Substitutions in an antibody Fv against a DUF1828 protein

The binder covers a largely acidic surface on the DUF1828 domain-containing protein of Ligilactobacillus salivarius. Strands with exposed glutamates, valines and aromatic rings form much of the site, bordered by aspartate-rich loops and helical segments.

Target sequence: MDRPLQNINDIDESKIIEVYDNLLWYKLPLDNGWTSYTLRAVDCMHDNVEIYNKDNVYSDDGYTLGVNFSHIPSERYDELRPIVKWYGCKIEDDGEVVLNTNKMRFGNPLLNMTLALSTIENYFEFSGKKGDYPYK

Starting Fv: VH: EVQLQQSGPVLVKPGASVKISCKASGYNFTQYSMHWVRQSNGKSLEWIGRILIRYDITSYKHNFKDKASLTVDKSSSTAYMELHSLTSEDSAVYYCARRFFEYWGQGTTLTVSS VL: QAVVTQESALTTSPGETVTLTCRSSTGAVANRHYANWVQEKPDHLFTGLIAGTNSRLPGVPARFSGSLIGDKAALTITGAQTEDEAIYFCALNFRMIAVFGGGTKLTVL

Predicted structure:
């Protein structure tokens, strides 16, 4: 960034291009009390990331660990718990990844969840095998 | 050893409410969500809902959202389902089950008799 | 409003391979629906067999396996045994809810 940082009070709001649509593709209220958020970000299976919200809780419904990485035993989840905590997320023993906005300091919950889920995917895709990375 | 121990059978009249308990042991209660499921005579299983225990937050099948209320007491590792405005169609055996349906309670028979 | 459909009954013999299927009214069953398979034995004894479509739960015999076959989830019993006579339910995940199929009664003669 070649320009000084500006505080938010100096921004001409009429010139803001809303970037919310760049992360969020659409949302869908569900008849079970949750709202699903389908994001433009994709996971390692090339599916759009889907996150669910009810009240202060955001959840992936266990999709990343319970489906995409179901072969990873839950004993290994502790390897990631400190890292995903930086994004305000917890990994439950049943593989559900949850963000509670009552515990967040900063940030967009959907973005922080996406970062946590991507971190989990990258870690388990490439961990445990030295020299397994396909490119140098 | 994981165990889910439910409260005993209940006989009530139409219009009543009941609260069924499910006491968990042998694992970290808050780190697994809990399902509630019912089985009517000669019928398949019907999923009622799930509670994310650490967060005390629920998902219900649409037709149960006004029938059932799921809660927990973390200090006693006990999950509860309260059933409201009971009719004879609610007579069934009710089960708690852990996240992957790997462990089930013994069932609680509910009889709603006019 | 998803409806999950299973065969109502199947018959096999000891040592045979049998496959039970689980279909969704919403379309093809994919990994995101992550099928769970549950066995009910007499006296309402429920035991989980498979989670996450293909992950065998602890203590479940190796003859049980889960997969996707075509548009359906499948439970395969390779070398069925007489104690495998039971009712088998599948459950599919649909955006924070689960839906059970009607169950398959497996008879082993």
């Amino acid at each position: 960034m070649d320009r000084p940082l500006q505080n938010i009070n100096d921004i001409d709001e009429s010139k803001i291009i809303e970037v919310y649509d760049n992360l969020l593709w659409y949302k869908l209220p569900l008849d079970n009390g949750w709202t699903s958020y389908t994001l433009r970000a994709v996971d390692c299976m090339h599916d759009n990331v889907e996150i669910y919200n009810k009240d202060n809780v955001y959840s992936d419904d266990g999709y990343t660990l319970g489906v995409n990485f179901s072969h990873i035993p839950s004993e290994r989840y502790d390897e990631l718990r400190p890292i995903v905590k930086w994004y305000g997320c917890k990994i439950e023993d049943d593989g559900e990844v949850v963000l509670n906005t009552n515990k967040m300091r900063f940030g967009n919950p959907l973005l922080n969840m996406t970062l946590a889920l991507s971190t989990i995917e990258n870690y388990f895709e490439f961990s445990g095998k030295k020299g397994d990375y396909p490119y140098k | 050893e994981v165990q889910l121990q439910q409260s005993g059978p209940v006989l009530v009249k139409p219009g009543a409410s009941v609260k069924i308990s499910c006491k968990a042991s042998g694992y970290n209660f808050t780190q697994y969500s809990m399902h509630w499921v019912r089985q009517s005579n000669g019928k398949s299983l019907e999923w009622i809902g799930r509670i994310l225990i650490r967060y005390d937050i629920t998902s219900y099948k649409h037709n149960f959202k006004d029938k059932a209320s799921l809660t927990v007491d973390k200090s006693s590792s006990t999950a509860y389902m309260e059933l409201h405005s009971l009719t004879s169609e609610d007579s069934a055996v009710y089960y708690c089950a852990r996240r992957f349906f790997e462990y089930w309670g013994q069932g609680t028979t509910l009889t709603v008799s006019s | 409003q998803a409806v999950v459909t299973q065969e109502s009954a199947l018959t096999t013999s000891p040592g045979e391979t049998v496959t039970l299927t689980c279909r969704s009214s919403t379309g093809a069953v994919a990994n995101r629906h992550y099928a769970n398979w549950v066995q009910e034995k007499p006296d309402h004894l429920f035991t989980g067999l498979i989670a996450g479509t293909n992950s065998r739960l602890p203590g479940v015999p190796a003859r049980f396996s889960g997969s996707l076959i075509g548009d359906k989830a499948a439970l395969t019993i390779t070398g069925a045994q007489t104690e495998d006579e039971a009712i088998y339910f599948c459950a599919l995940n649909f955006r924070m809810i689960a839906v059970f199929g009607g169950g398959t009664k497996l008879t082993v003669l």

HC and LC mark the binder's heavy and light chains, each numbered sequentially rather than by an antibody scheme. Every variant was made from and compared with the parent, the best design up to that point. All structures and outcomes are model predictions, and none was checked by experiment.

Variant 1. HC L52R + LC M96S made predicted binding far weaker. HC L52, in CDR-H2, had rested against target E96, while LC M96, in CDR-L3, had contacted target W34, Y52 and D61 and hydrogen-bonded to D61 through its backbone. The variant could not be placed reliably, and the damage could not be assigned to either substitution.

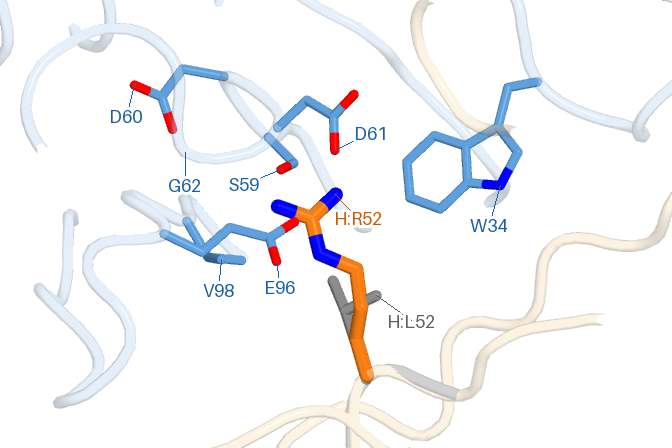
HC L52R laid onto the parent's pose near target W34, D61 and E96, with the old side chain gray, the new one orange and target residues blue. These views use one predicted model apiece and draw its polar contacts as dashes; some don't hold up in repeat predictions, and the text doesn't count them.

Variant 2. LC S55N, in CDR-L2, left predicted binding about the same, and the parent was kept. Serine had hydrogen-bonded to target S70, which asparagine only grazed, and HC I57 lost contact with target D55. Neither interaction appeared to matter much in this parent.

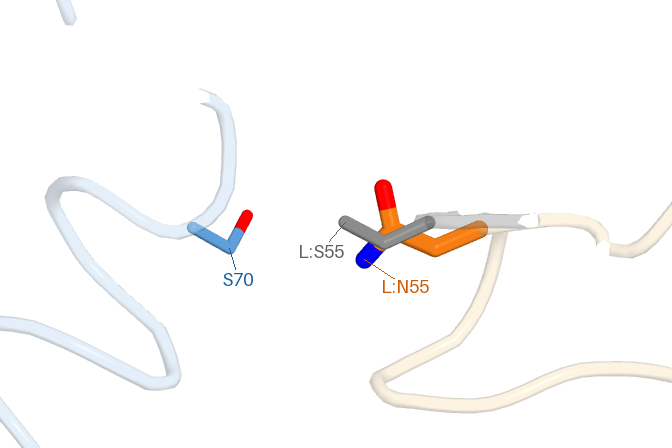
LC S55N beside target S70.

Variant 3. The predicted effect of HC R99E, in CDR-H3, was strongly negative. Arginine had formed salt bridges with target D61 and E96, bonded to the D61 backbone and leaned on D94. No dependable pose emerged for glutamate, probably because it replaced attraction to this acidic cluster with repulsion.

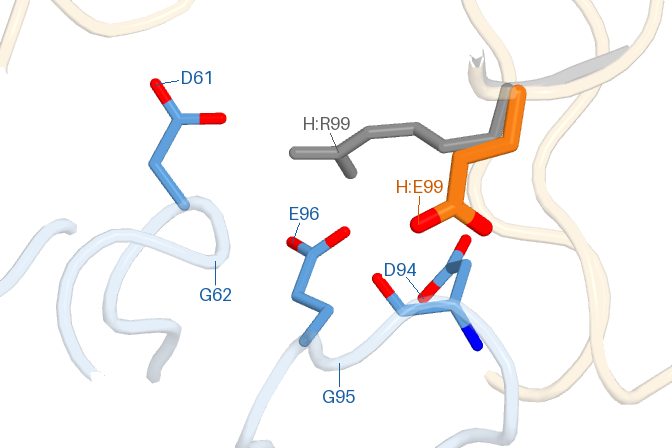
HC R99E overlaid on the parent's pose among target D61, D94 and E96.

Variant 4. HC L52F was a much poorer predicted binder. Leucine had fitted against target E96, but with phenylalanine the binding arrangement became uncertain. Both are hydrophobic, so the ring's extra bulk or flat shape may have been the problem.

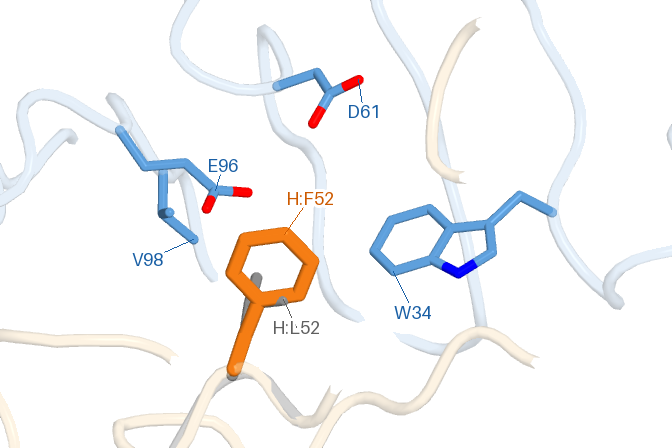
HC L52F on the parent's pose, with target W34, D61, E96 and V98.

Variant 5. HC Y55F, in CDR-H2, was far inferior by the score. Tyrosine had covered target V57, V98 and N100 and hydrogen-bonded to E92. Removing only its hydroxyl left no trustworthy pose, suggesting that a polar tip suited this mixed patch of strand surface.

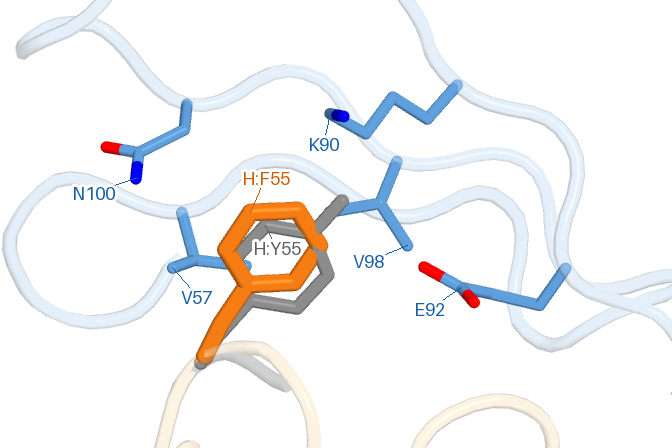
HC Y55F superimposed on the parent's pose near target V57, E92, V98 and N100.

Variant 6. With LC R95H, in CDR-L3, predicted binding was stronger, and this variant became the parent. Histidine kept arginine's packing against target L30 and Y52 and its backbone hydrogen bond to N32. It gave up a salt bridge with target E50 and gained a hydrogen bond to Y52, while LC M96 lost its backbone bond to target D61. A compact polar ring may fit this leucine and tyrosine surface well enough to outweigh those losses.

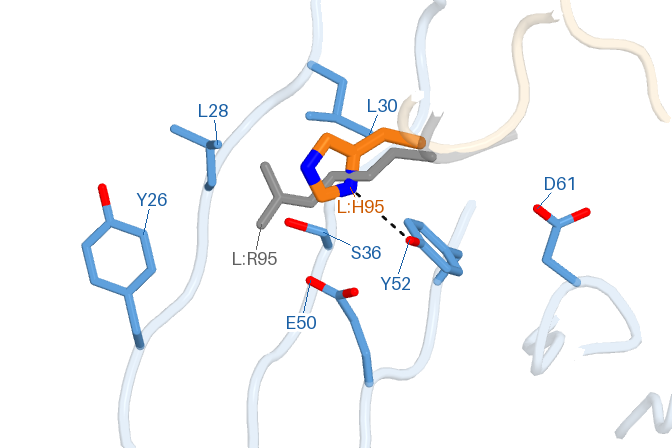
LC R95H with target L30, E50 and Y52.

Variant 7. HC Q31Y, in CDR-H1, had a large negative predicted effect. Glutamine had hydrogen-bonded to target R81 and the D93 backbone, while its own main chain paired with those of target D93 and D94. The variant had no reliable placement; a bulky ring may disrupt such a close approach between backbones.

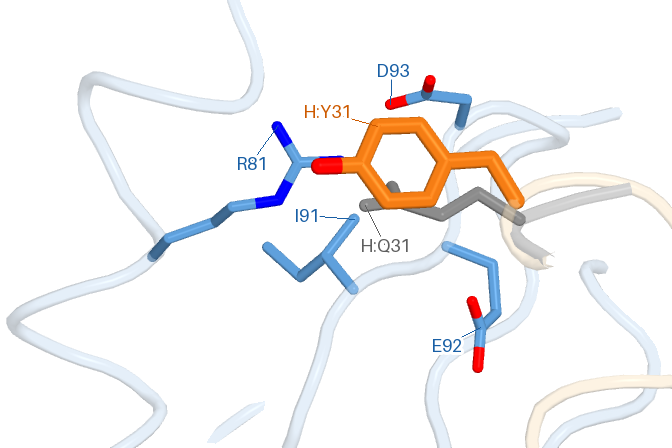
HC Q31Y laid onto the parent's pose beside target R81, E92 and D93.

Variant 8. HC R50Y + LC Y34F gave much weaker predicted binding. In CDR-H2, arginine's salt bridge with target E96 gave way to a tyrosine that merely brushed W34 and D61. In CDR-L1, phenylalanine extended the contact with target V67 to G62 and Y63. HC R54 also stopped packing against target K90. The lost charge pair is a plausible cause, but neither substitution was tried alone.

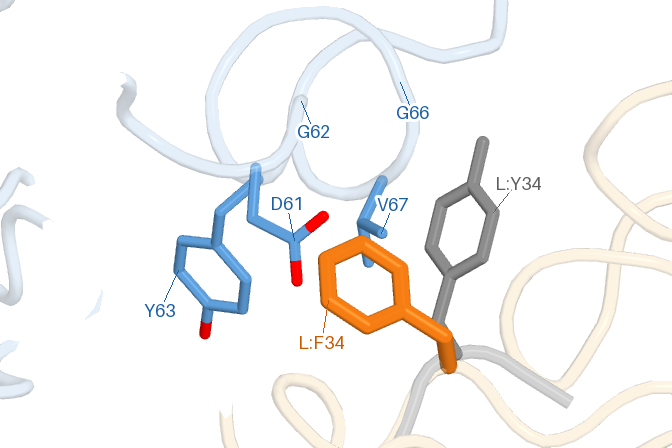
LC Y34F with target G62, Y63 and V67.

Variant 9. LC S55N, now on the parent carrying LC H95, was far inferior by the score. Asparagine retained serine's hydrogen bond to target S70 and added packing there, so the contacts do not explain the drop. A substitution that was neutral in one parent did not stay neutral in another.

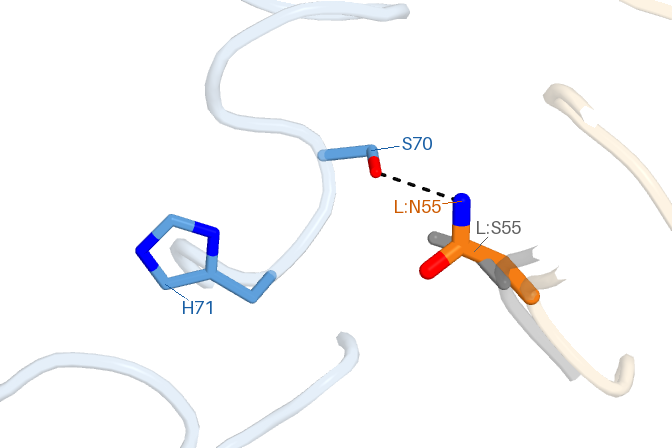
LC S55N next to target S70 and H71.

Variant 10. HC Q31E + HC F100R was a better predicted binder, and both substitutions were carried forward. In CDR-H3, phenylalanine had simply lain against target D94, whereas arginine hydrogen-bonded to the D94 backbone and to target Y77. HC E31 preserved the bonds to the backbone of target D93 and D94, but lost the one to R81 and sat near the like charges of E92 and D93. Elsewhere, LC Y34 gained packing against target D61, and LC S55 lost its bond to target S70. Arginine looks the likelier contributor, although the two effects were not separated.

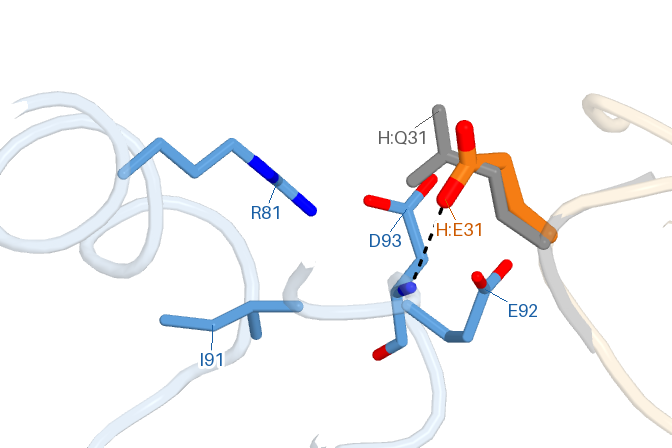
HC Q31E with target R81, E92 and D93.

Variant 11. The predicted effect of HC L52S + LC N31T was negative. Each traded packing for a hydrogen bond: serine with target E96, and threonine, in CDR-L1, with target Y63. LC Y34 gained contacts with target Y63 and the D61 backbone, but HC R50 lost its salt bridge to target E96, and LC R32 lost its bond to the target N48 backbone and its packing against E50. The new bonds may not have repaid this disturbance of their neighbours.

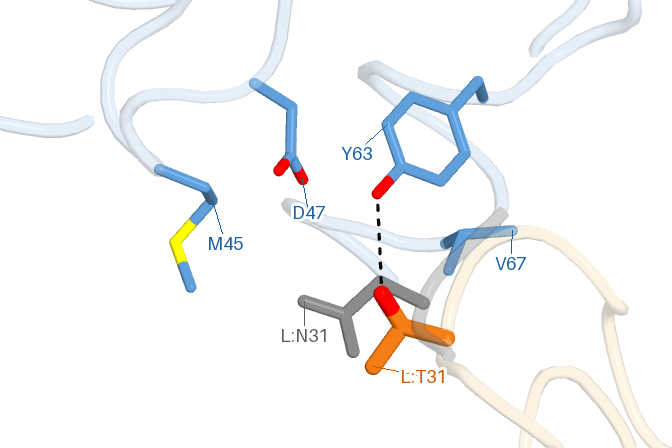
LC N31T near target M45, D47, Y63 and V67.

Variant 12. HC L52R on its own made predicted binding far weaker. Where leucine had touched only target E96, arginine formed salt bridges with D61 and E96, hydrogen-bonded to target S59 and contacted W34; LC N31 also reached target V67. However, HC R50 lost its bridge to target E96, LC Y34 its hydrogen bond to target D61, and HC I57 its contact with target D55. The added arginine probably competed for acids that were already engaged.

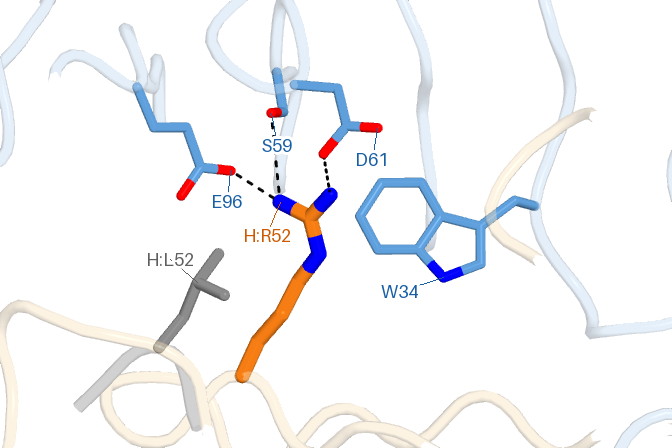
HC L52R among target W34, S59, D61 and E96.

Variant 13. LC N93T, in CDR-L3, was roughly equivalent by the score and was not adopted. Asparagine had hydrogen-bonded to target D61, which the shorter threonine scarcely reached. That bond seemed dispensable, perhaps because other binder residues also held this aspartate.

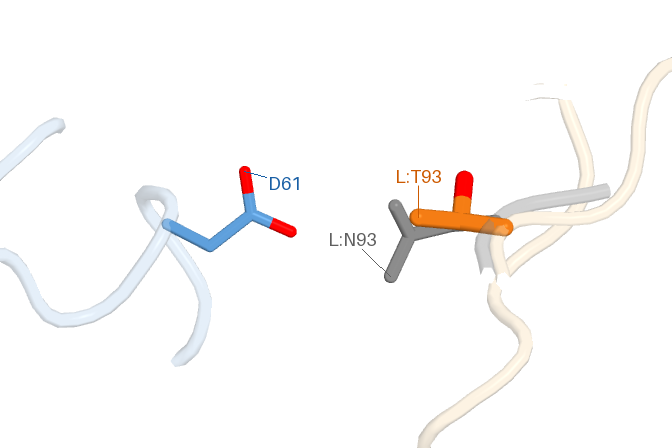
LC N93T beside target D61.

Variant 14. LC N93V + LC I97L, both in CDR-L3, produced a poorer predicted binder. Valine lost the hydrogen bond to target D61, while leucine contacted target N32 as isoleucine had. LC Y34 exchanged its hydrogen bond and packing at target D61 for a bond to that residue's backbone, LC M96 regained its backbone bond there, and LC H95 lost its bond to target Y52. A nonpolar group beside the aspartate may be less acceptable than threonine, though leucine could also have been responsible.

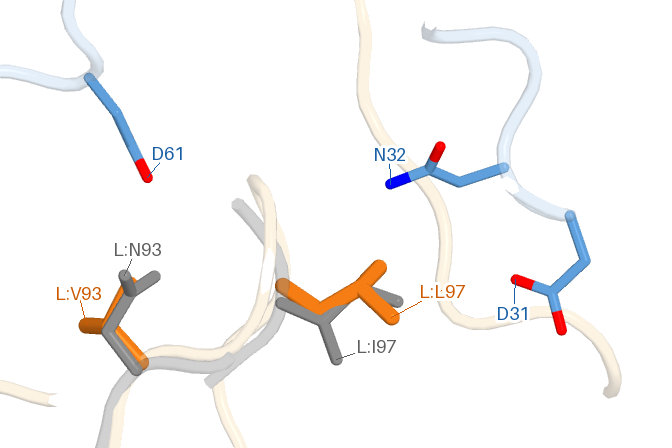
LC N93V + LC I97L with target D31, N32 and D61.

Variant 15. For HC Y55D, the predicted effect was strongly negative. Aspartate still touched target V57 and hydrogen-bonded to N100, but lost the ring's packing against V98 and N100 and brought a negative charge near target E92. HC L52 and HC S59 gained packing, while HC E31 lost a bond to the target D93 backbone and LC Y34 its packing against target D61. Reduced coverage and repulsion probably both contributed.

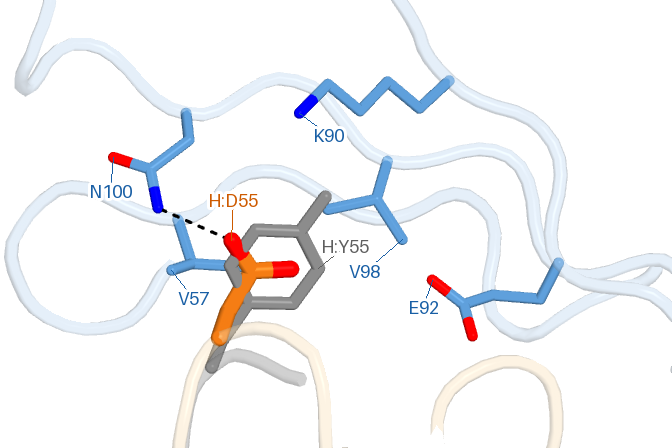
HC Y55D with target V57, E92, V98 and N100.

Variant 16. HC E31L + HC R100Y was a much poorer predicted binder. The parent's residues had hydrogen-bonded to target Y77 and the backbone of D93 and D94. No credible pose was obtained for their replacements, which fits a need for those bonds without showing which substitution mattered more.

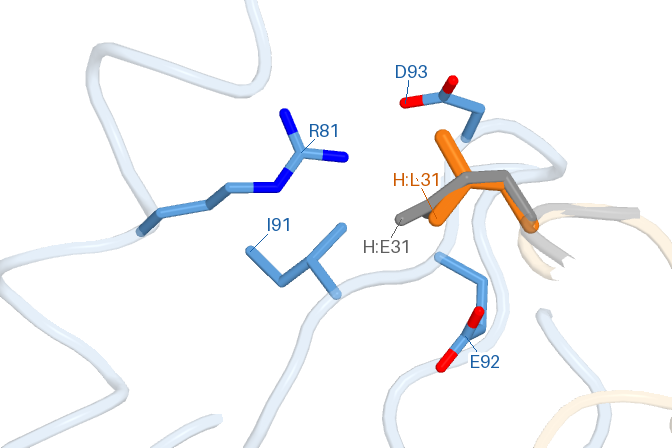
HC E31L overlaid on the parent's pose near target R81, E92 and D93.

The best design was variant 10, carrying HC Q31E + HC F100R + LC R95H. Its predicted binding was far stronger than that of the starting Fv, and its interface was modelled with confidence.

Final Fv: VH: EVQLQQSGPVLVKPGASVKISCKASGYNFTEYSMHWVRQSNGKSLEWIGRILIRYDITSYKHNFKDKASLTVDKSSSTAYMELHSLTSEDSAVYYCARRRFEYWGQGTTLTVSS VL: QAVVTQESALTTSPGETVTLTCRSSTGAVANRHYANWVQEKPDHLFTGLIAGTNSRLPGVPARFSGSLIGDKAALTITGAQTEDEAIYFCALNFHMIAVFGGGTKLTVL

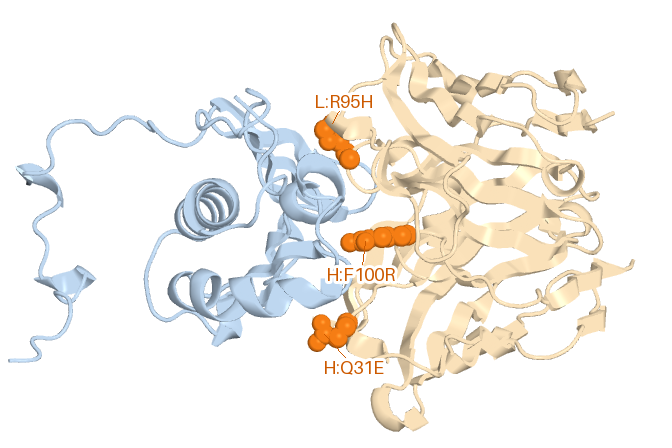
The final complex, with the target pale blue, the binder pale orange and the side chains changed from the start as orange spheres.

The predictions favor a binder that meets target D61 and E96 with arginines at HC 50 and HC 99, alongside a medium-sized aliphatic residue at HC 52. They favor tyrosine at HC 55 over target V57 and V98; phenylalanine was no replacement, although tyrosine's bond to target E92 was absent from the final model. Histidine suited LC 95, against target L30 and Y52. Glutamate at HC 31 and arginine at HC 100, supported only as a pair, hydrogen-bonded to the target loop at D93 and D94. LC 93 accepted either asparagine or threonine.

The predictions argue against acids at HC 55 or HC 99, aromatic bulk at HC 31 or HC 52, and asparagine at LC 55, which was neutral at best. Even on this acidic surface, they disfavor another arginine at HC 52, where new salt bridges came at the expense of existing contacts.